A nanobody against a DUF2642 domain-containing protein

The starting design is a 115-residue nanobody that lays one face of its framework against a short helix of the target, a DUF2642 domain-containing protein from Bacillaceae. All structures and binding changes here are computed, not measured.

Target sequence: MKTLSPTYTNPTEPVFFDHLMMNLGKTITIVTMKESLKGKLTGVAIDHLQLSIGDLKYHIRYPQITYFIE

Starting nanobody: EVQLVESGGGLVQTGDSLRLSCAASGSISSIEAMAWFRQAPGKQRELVARVDDDGDTYYADFAKVRFTISRDTAKQTVYLQMSSLRPEDTAVYYCAVAVDGRVYWGQGTQVTVSS

Predicted complex (target, then binder):
């Protein structure tokens, strides 16, 4: 079972999650606890986002994100 | 306090066209963006197209040629014109609206494309 499983849980931060969803396909800046990363928002999953920078795909867990800039 | 009503879905044949509509109502001060997403069985919800308050549009790669998003500002309604439909377009289509720093979702309309 994938994202529609009965054991599937909602995002911990649903408002933040929704804002990410509305920014899919855009180039944004993700500010983490360690660094700032600018790239294309190519995925939004329940517990992390995917940011593509050149050939690299960063899978950034939501608790590591301080904020993003659109 | 925003309500979204999707309509226009249904069962169609490969190659058909459909126009989806989504009307926003309620306590709306200013709409920042309107979008269509879709979710096929067993897949994650994906963006189809988005139109911003300045009229700029964005399309997913699969939608660029065959789908057109448009809005009627007077009616606070967003449309998705879908052409040359294929079985892989089968999904529940959701309207989403960003307003007052919040995102509202419709309940979805089923589009089924048979061979």
């Amino acid at each position: 079972m994938k994202t529609l499983s009965p054991t599937y849980t909602n995002p911990t931060e649903p408002v933040f999650f929704d804002h990410l969803m509305m920014n899919l396909g855009k180039t944004i800046t993700i500010v983490t606890m360690k660094e700032s990363l600018k790239g294309k928002l190519t995925g939004v999953a329940i517990d992390h986002l995917q940011l593509s920078i050149g050939d690299l795909k960063y899978h950034i867990r939501y608790p590591q994100i301080t904020y993003f800039i659109e | 306090e925003v309500q979204l009503v999707e309509s226009g879905g249904g069962l169609v044949q490969t190659g058909d066209s459909l126009r989806l509509s989504c009307a926003a109502s309620g306590s709306i001060s200013s709409i920042e963006a309107m979008a269509w997403f879709r979710q096929a069985p067993g897949k994650q919800r994906e963006l189809v197209a988005r139109v911003d308050d300045d009229g700029d549009t964005y399309y997913a790669d699969f939608a660029k040629v065959r789908f057109t998003i448009s809005r009627d500002t007077a009616k606070q309604t967003v449309y998705l014109q879908m052409s040359s439909l294929r079985p892989e377009d089968t999904a529940v289509y959701y309207c989403a609206v960003a307003v007052d720093g919040r995102v509202y979702w419709g309940q979805g309309t089923q589009v089924t494309v048979s061979s």

Numbering is sequential along each chain, without an antibody scheme. Binder A35, F37, R45 and L47 cover a hydrophobic patch formed by target M21, M22 and L24. From CDR2, R50 hydrogen-bonds to the backbone of target M22 and L24 while lying against the like-charged K26, and binder Y58 rests on target G25. In CDR3, the G101 backbone hydrogen-bonds to target H19, and V103 touches target D18 and M22. Framework W105 adds a hydrogen bond to that same aspartate.

If A to W at position 98 is engineered into CDR3, the target is predicted to find the binder an essentially unchanged partner. The alanine only grazes target M22, whereas the indole lies against both M21 and M22. But the pose shifts, and although new contacts form elsewhere, binder A35, F37 and R50 lose contacts with target M22. Gains and losses seem to cancel, and the alanine stays.

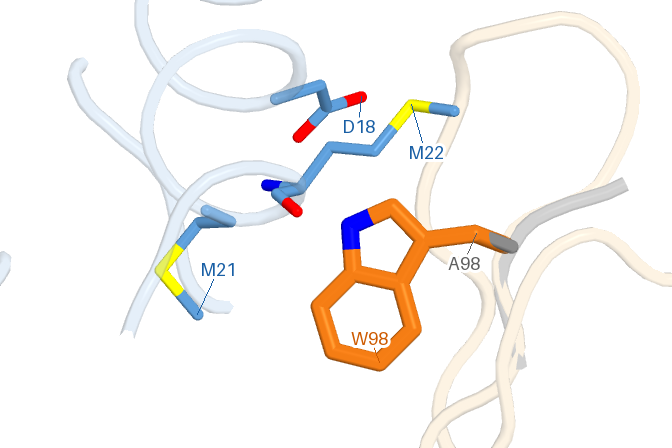
A to W at position 98, with the old side chain gray, the new one orange, and target D18, M21 and M22 blue. Dashes in these pictures mark polar contacts in a single prediction; the description keeps to bonds found in a majority of the models.

Relative to the starting design, D to E at position 52 makes the nanobody a better predicted binder. The aspartate in CDR2 hardly reaches target K26, while glutamate, one methylene longer, forms a salt bridge with it. The charge is the same, so reach is the likely explanation. This becomes the best design so far.

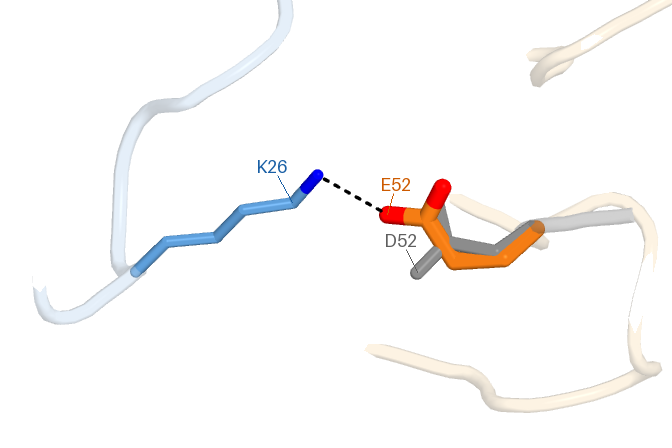
D to E at position 52, beside target K26.

V to I at position 103 is estimated to diminish binding. Either side chain contacts target D18, H19 and M22, but with isoleucine the pose moves and binder R45 leaves target Y8. The extra methylene may be more than this snug CDR3 site accommodates, and valine is retained.

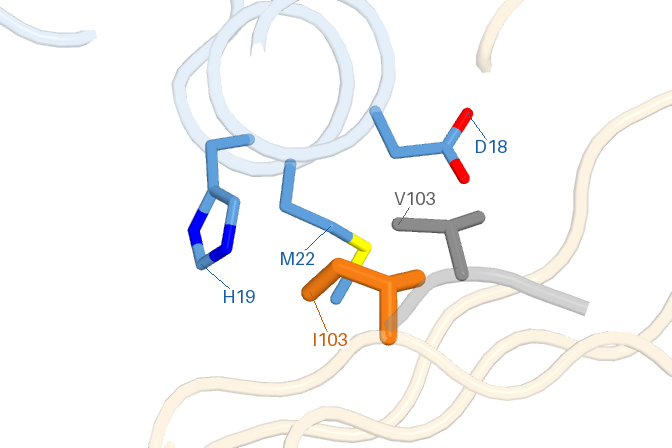
V to I at position 103, with target D18, H19 and M22.

The next variant combines Y to D at position 58, A to K at position 96 and G to R at position 101, and what it does is sharply reduce predicted binding. Beforehand, Y58 rests on target G25, A96 skims M22 and the G101 backbone bonds to H19. Afterwards the binder cannot be placed reliably, so no contacts reveal which new charge, if any, is responsible.

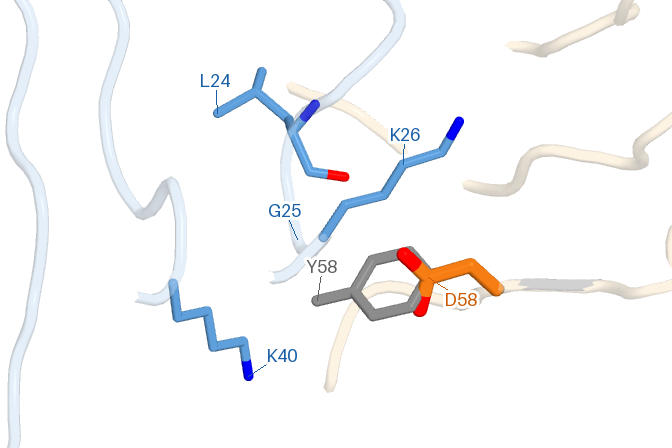
Y to D at position 58, overlaid on the earlier pose near target L24, G25, K26 and K40.

Applied together, A to S at position 33, M to I at position 34 and A to R at position 98 are predicted to benefit binding. In CDR1, position 33 still only brushes target M22, and position 34 loses its marginal contact. R98 forms a salt bridge with target E70, although it also approaches the positive K26. That bridge is a tempting explanation, but this variant does not isolate it. All three substitutions are carried forward.

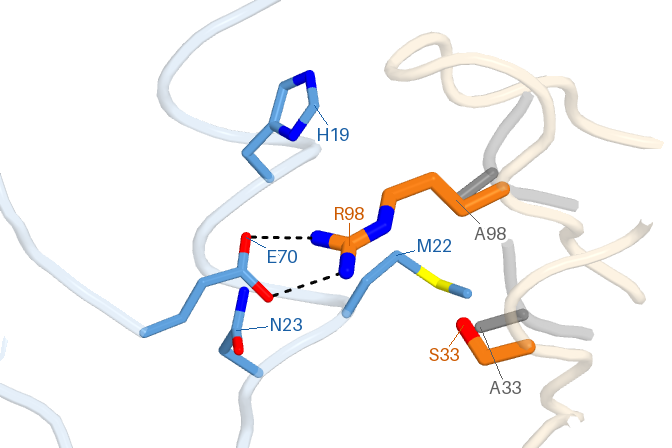
A to R at position 98 and A to S at position 33, with target H19, M22, N23 and E70.

If A to M at position 35, E to W at position 52 and Y to T at position 58 are introduced, the target is expected to find a much looser partner. No dependable pose emerges. Tryptophan cannot keep the salt bridge to target K26, methionine may crowd M22, and threonine removes the ring that covered G25, but their effects cannot be separated here.

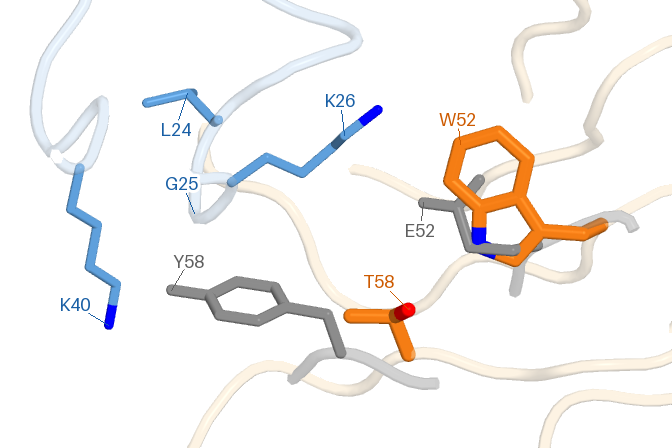
Y to T at position 58 and E to W at position 52, with target L24, G25, K26 and K40.

Relative to the best design so far, R to L at position 98 gives a poorer predicted binder. Leucine gives up the salt bridge to target E70 and makes only glancing contact with H19 and M22. In this background the attraction to E70 appears to outweigh any repulsion from K26.

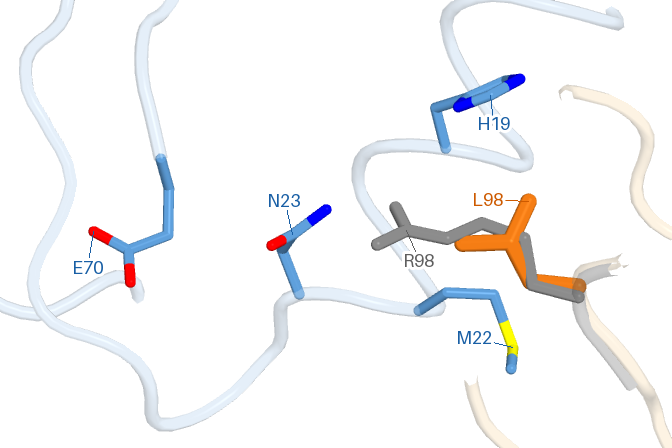
R to L at position 98, with target H19, M22, N23 and E70.

R to K at position 50 is estimated to weaken binding. Lysine keeps the hydrogen bond to the target L24 backbone and adds one to M22, yet it no longer lies along K26, and binder E52 loses its salt bridge. Arginine may therefore help hold target K26 where the glutamate can reach it.

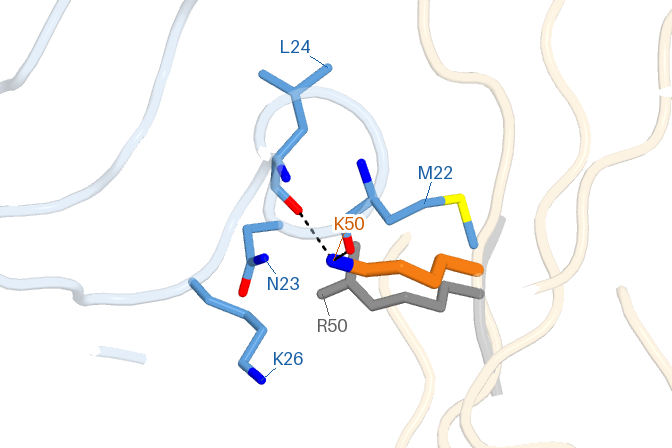
R to K at position 50, with target M22, N23, L24 and K26.

The joint effect of R to I at position 50, E to Q at position 52 and G to I at position 101 is to reduce modelled binding. I50 leans on target M22 instead of bonding to L24. Q52 touches target K26 and bonds to the M22 backbone, but cannot form a salt bridge, and I101 loses the backbone bond to H19. New contacts from binder Y58 to target L24 and K40 apparently do not compensate.

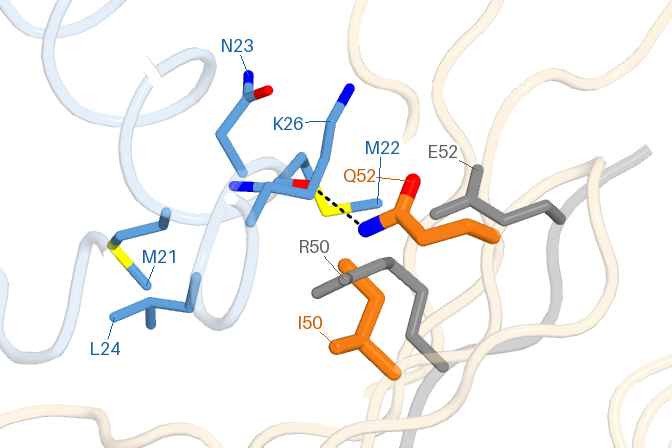
R to I at position 50 and E to Q at position 52, with target M22, L24 and K26.

Applied alone, R to Y at position 50 is predicted to be severely detrimental. The complex no longer settles into a credible arrangement. Presumably a rigid ring cannot follow the arginine's path past target K26 to the L24 backbone.

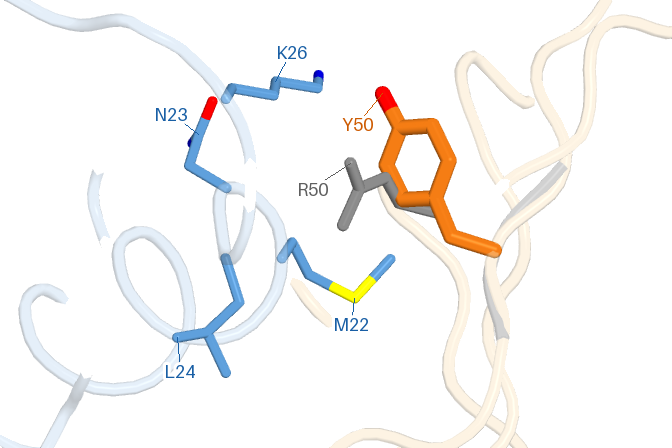
R to Y at position 50, overlaid on the earlier pose near target M22, L24 and K26.

With R to V at position 50, the target is expected to find a far looser partner. Again the binder's placement is uncertain. Valine is short and has no side-chain donor for the target backbone, which suggests that excess bulk is not the only way to upset this site.

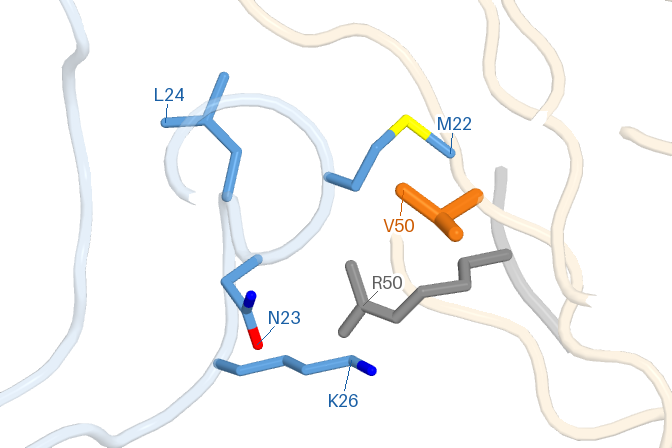
R to V at position 50, with target M22, N23, L24 and K26.

Compared with the best design so far, Y to T at position 58 makes a better predicted binder, and it is kept. The tyrosine's contact with target G25 disappears, and threonine finds no lasting replacement, while binder W105 gains contact with target M21. A small resettling is possible, but the local contacts do not explain the gain. This substitution was also in the earlier triple with M35 and W52, so that loss probably arose from its companions or the combination.

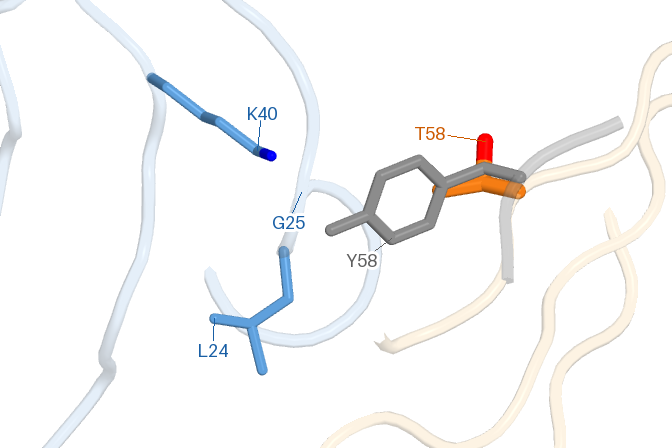
Y to T at position 58, with target L24, G25 and K40.

Together, E to D at position 52, R to Y at position 98 and V to Y at position 103 are estimated to diminish binding greatly. There is no trustworthy pose to inspect. The variant alters the partners of target K26 and E70 and puts a large ring where valine fitted against D18 and M22, any of which could contribute.

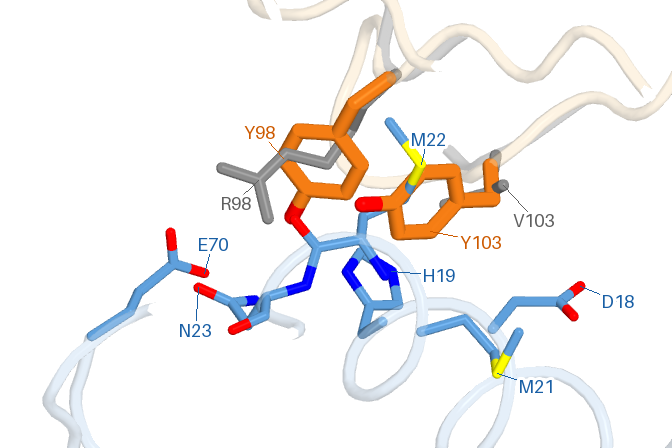
V to Y at position 103 and R to Y at position 98, on the earlier pose near target D18, M22 and E70.

What R to L at position 98 does, now with T58 present, is leave predicted binding about as it was. As before, the bridge to target E70 gives way to faint contact with H19 and M22. The same local change was costly earlier, so the bridge's value seems to depend on background. Arginine stays.

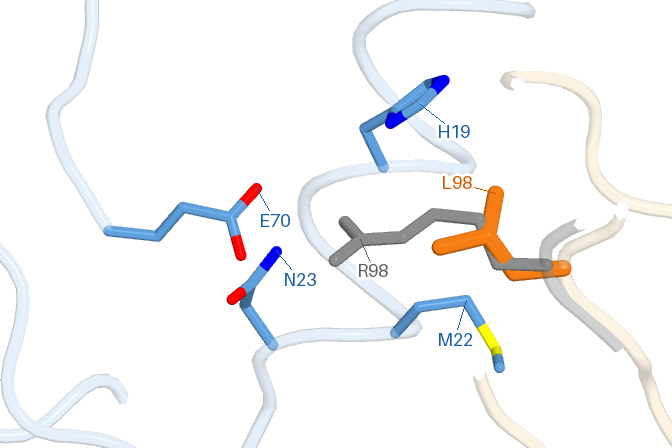
R to L at position 98, near target H19, M22, N23 and E70.

A to W at position 96 is predicted to be strongly detrimental. The alanine, at the base of CDR3, only skims target M22, and the tryptophan variant yields no well-defined complex. Light contact need not mean spare room, and the indole probably does not fit.

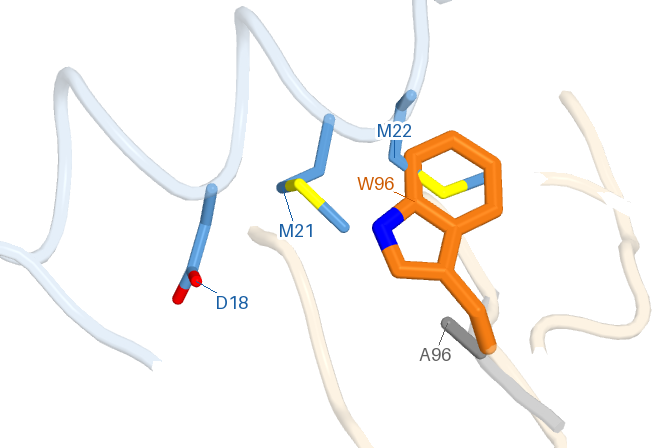
A to W at position 96, overlaid on the earlier pose near target D18, M21 and M22.

If R to S at position 50, R to D at position 98 and V to E at position 103 are built in, the target is predicted to find a much weaker partner. No convincing pose forms. Besides removing arginine's bonds to the target backbone, the variant would put carboxylates near target E70 and D18, so repulsion is plausible, though unproven.

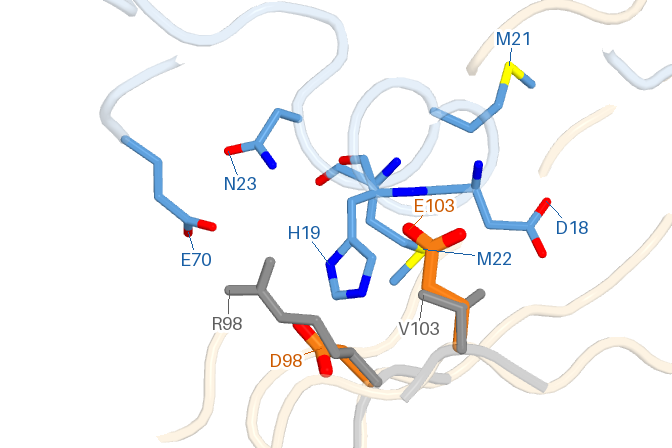
V to E at position 103 and R to D at position 98, on the earlier pose near target D18, M22 and E70.

Relative to the best design so far, R to S at position 50 alone gives a poorer predicted binder. Serine loses the hydrogen bonds to target M22 and L24 and scarcely reaches K26, although binder E52 now lies against that lysine. The loss is smaller than in the preceding variant, suggesting that the acidic pair added to the damage.

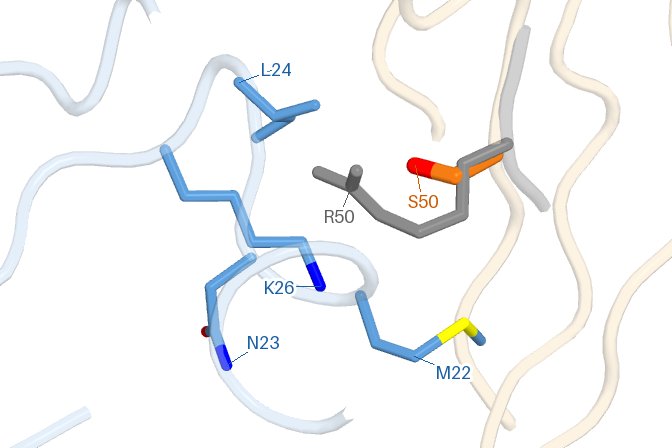
R to S at position 50, with target M22, N23, L24 and K26.

R to I at position 50 alone is estimated to diminish binding steeply. Isoleucine still touches target M22 but cannot hydrogen-bond through its side chain, and binder Q44 loses target A45. As with valine, a branched, nonpolar group may leave the target's backbone carbonyls unsatisfied. The earlier variant containing I50 lost less, but it differed at other positions too.

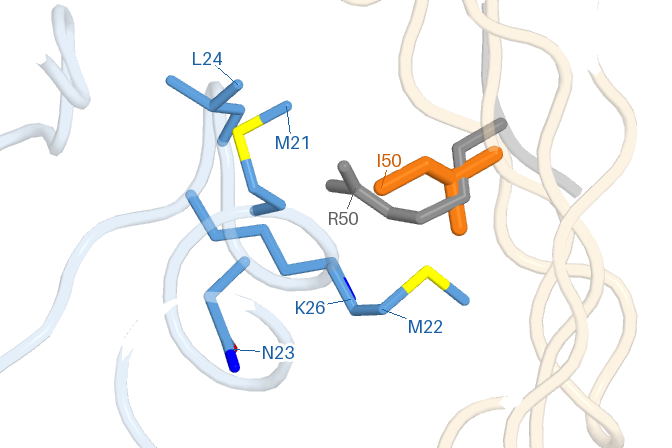
R to I at position 50, with target M21, M22, L24 and K26.

The best design overall carries A to S at position 33, M to I at position 34, D to E at position 52, Y to T at position 58 and A to R at position 98. It is predicted to bind far better than the start, with moderate confidence in the modelled interface.

Final nanobody: EVQLVESGGGLVQTGDSLRLSCAASGSISSIESIAWFRQAPGKQRELVARVEDDGDTTYADFAKVRFTISRDTAKQTVYLQMSSLRPEDTAVYYCAVRVDGRVYWGQGTQVTVSS

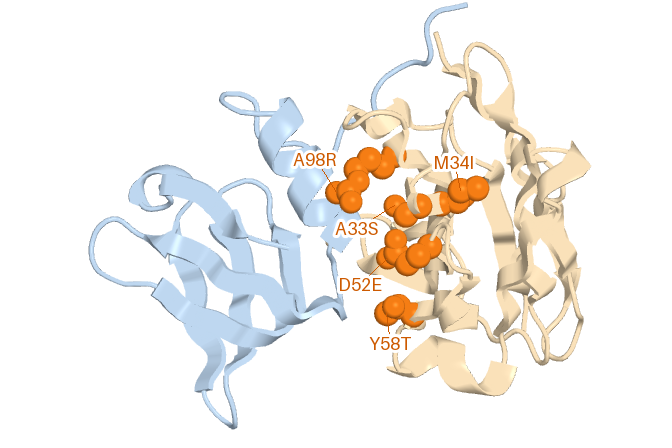
The final complex, with the target pale blue, the binder pale orange and the substituted side chains as orange spheres.

The predictions favor a binder that covers target M21, M22 and L24 with closely fitted hydrophobic side chains, here A35, F37, L47 and V103. Around them, binder W105 and the G101 backbone hydrogen-bond to target D18 and H19, while framework Q39, Q44 and R45 gather around target Y8. The clearest preference is for arginine at position 50, which reaches the target backbone and outperforms every replacement tried, even lysine. Beside it, position 52 does best with glutamate, long enough to pair with target K26. Arginine at position 98 can pair with target E70, though its advantage is conditional, and threonine is preferred to tyrosine at position 58 despite making less contact. The predictions argue against nonpolar or aromatic residues at position 50, extra bulk at positions 96 and 103 and, more tentatively, acidic side chains facing target D18 and E70.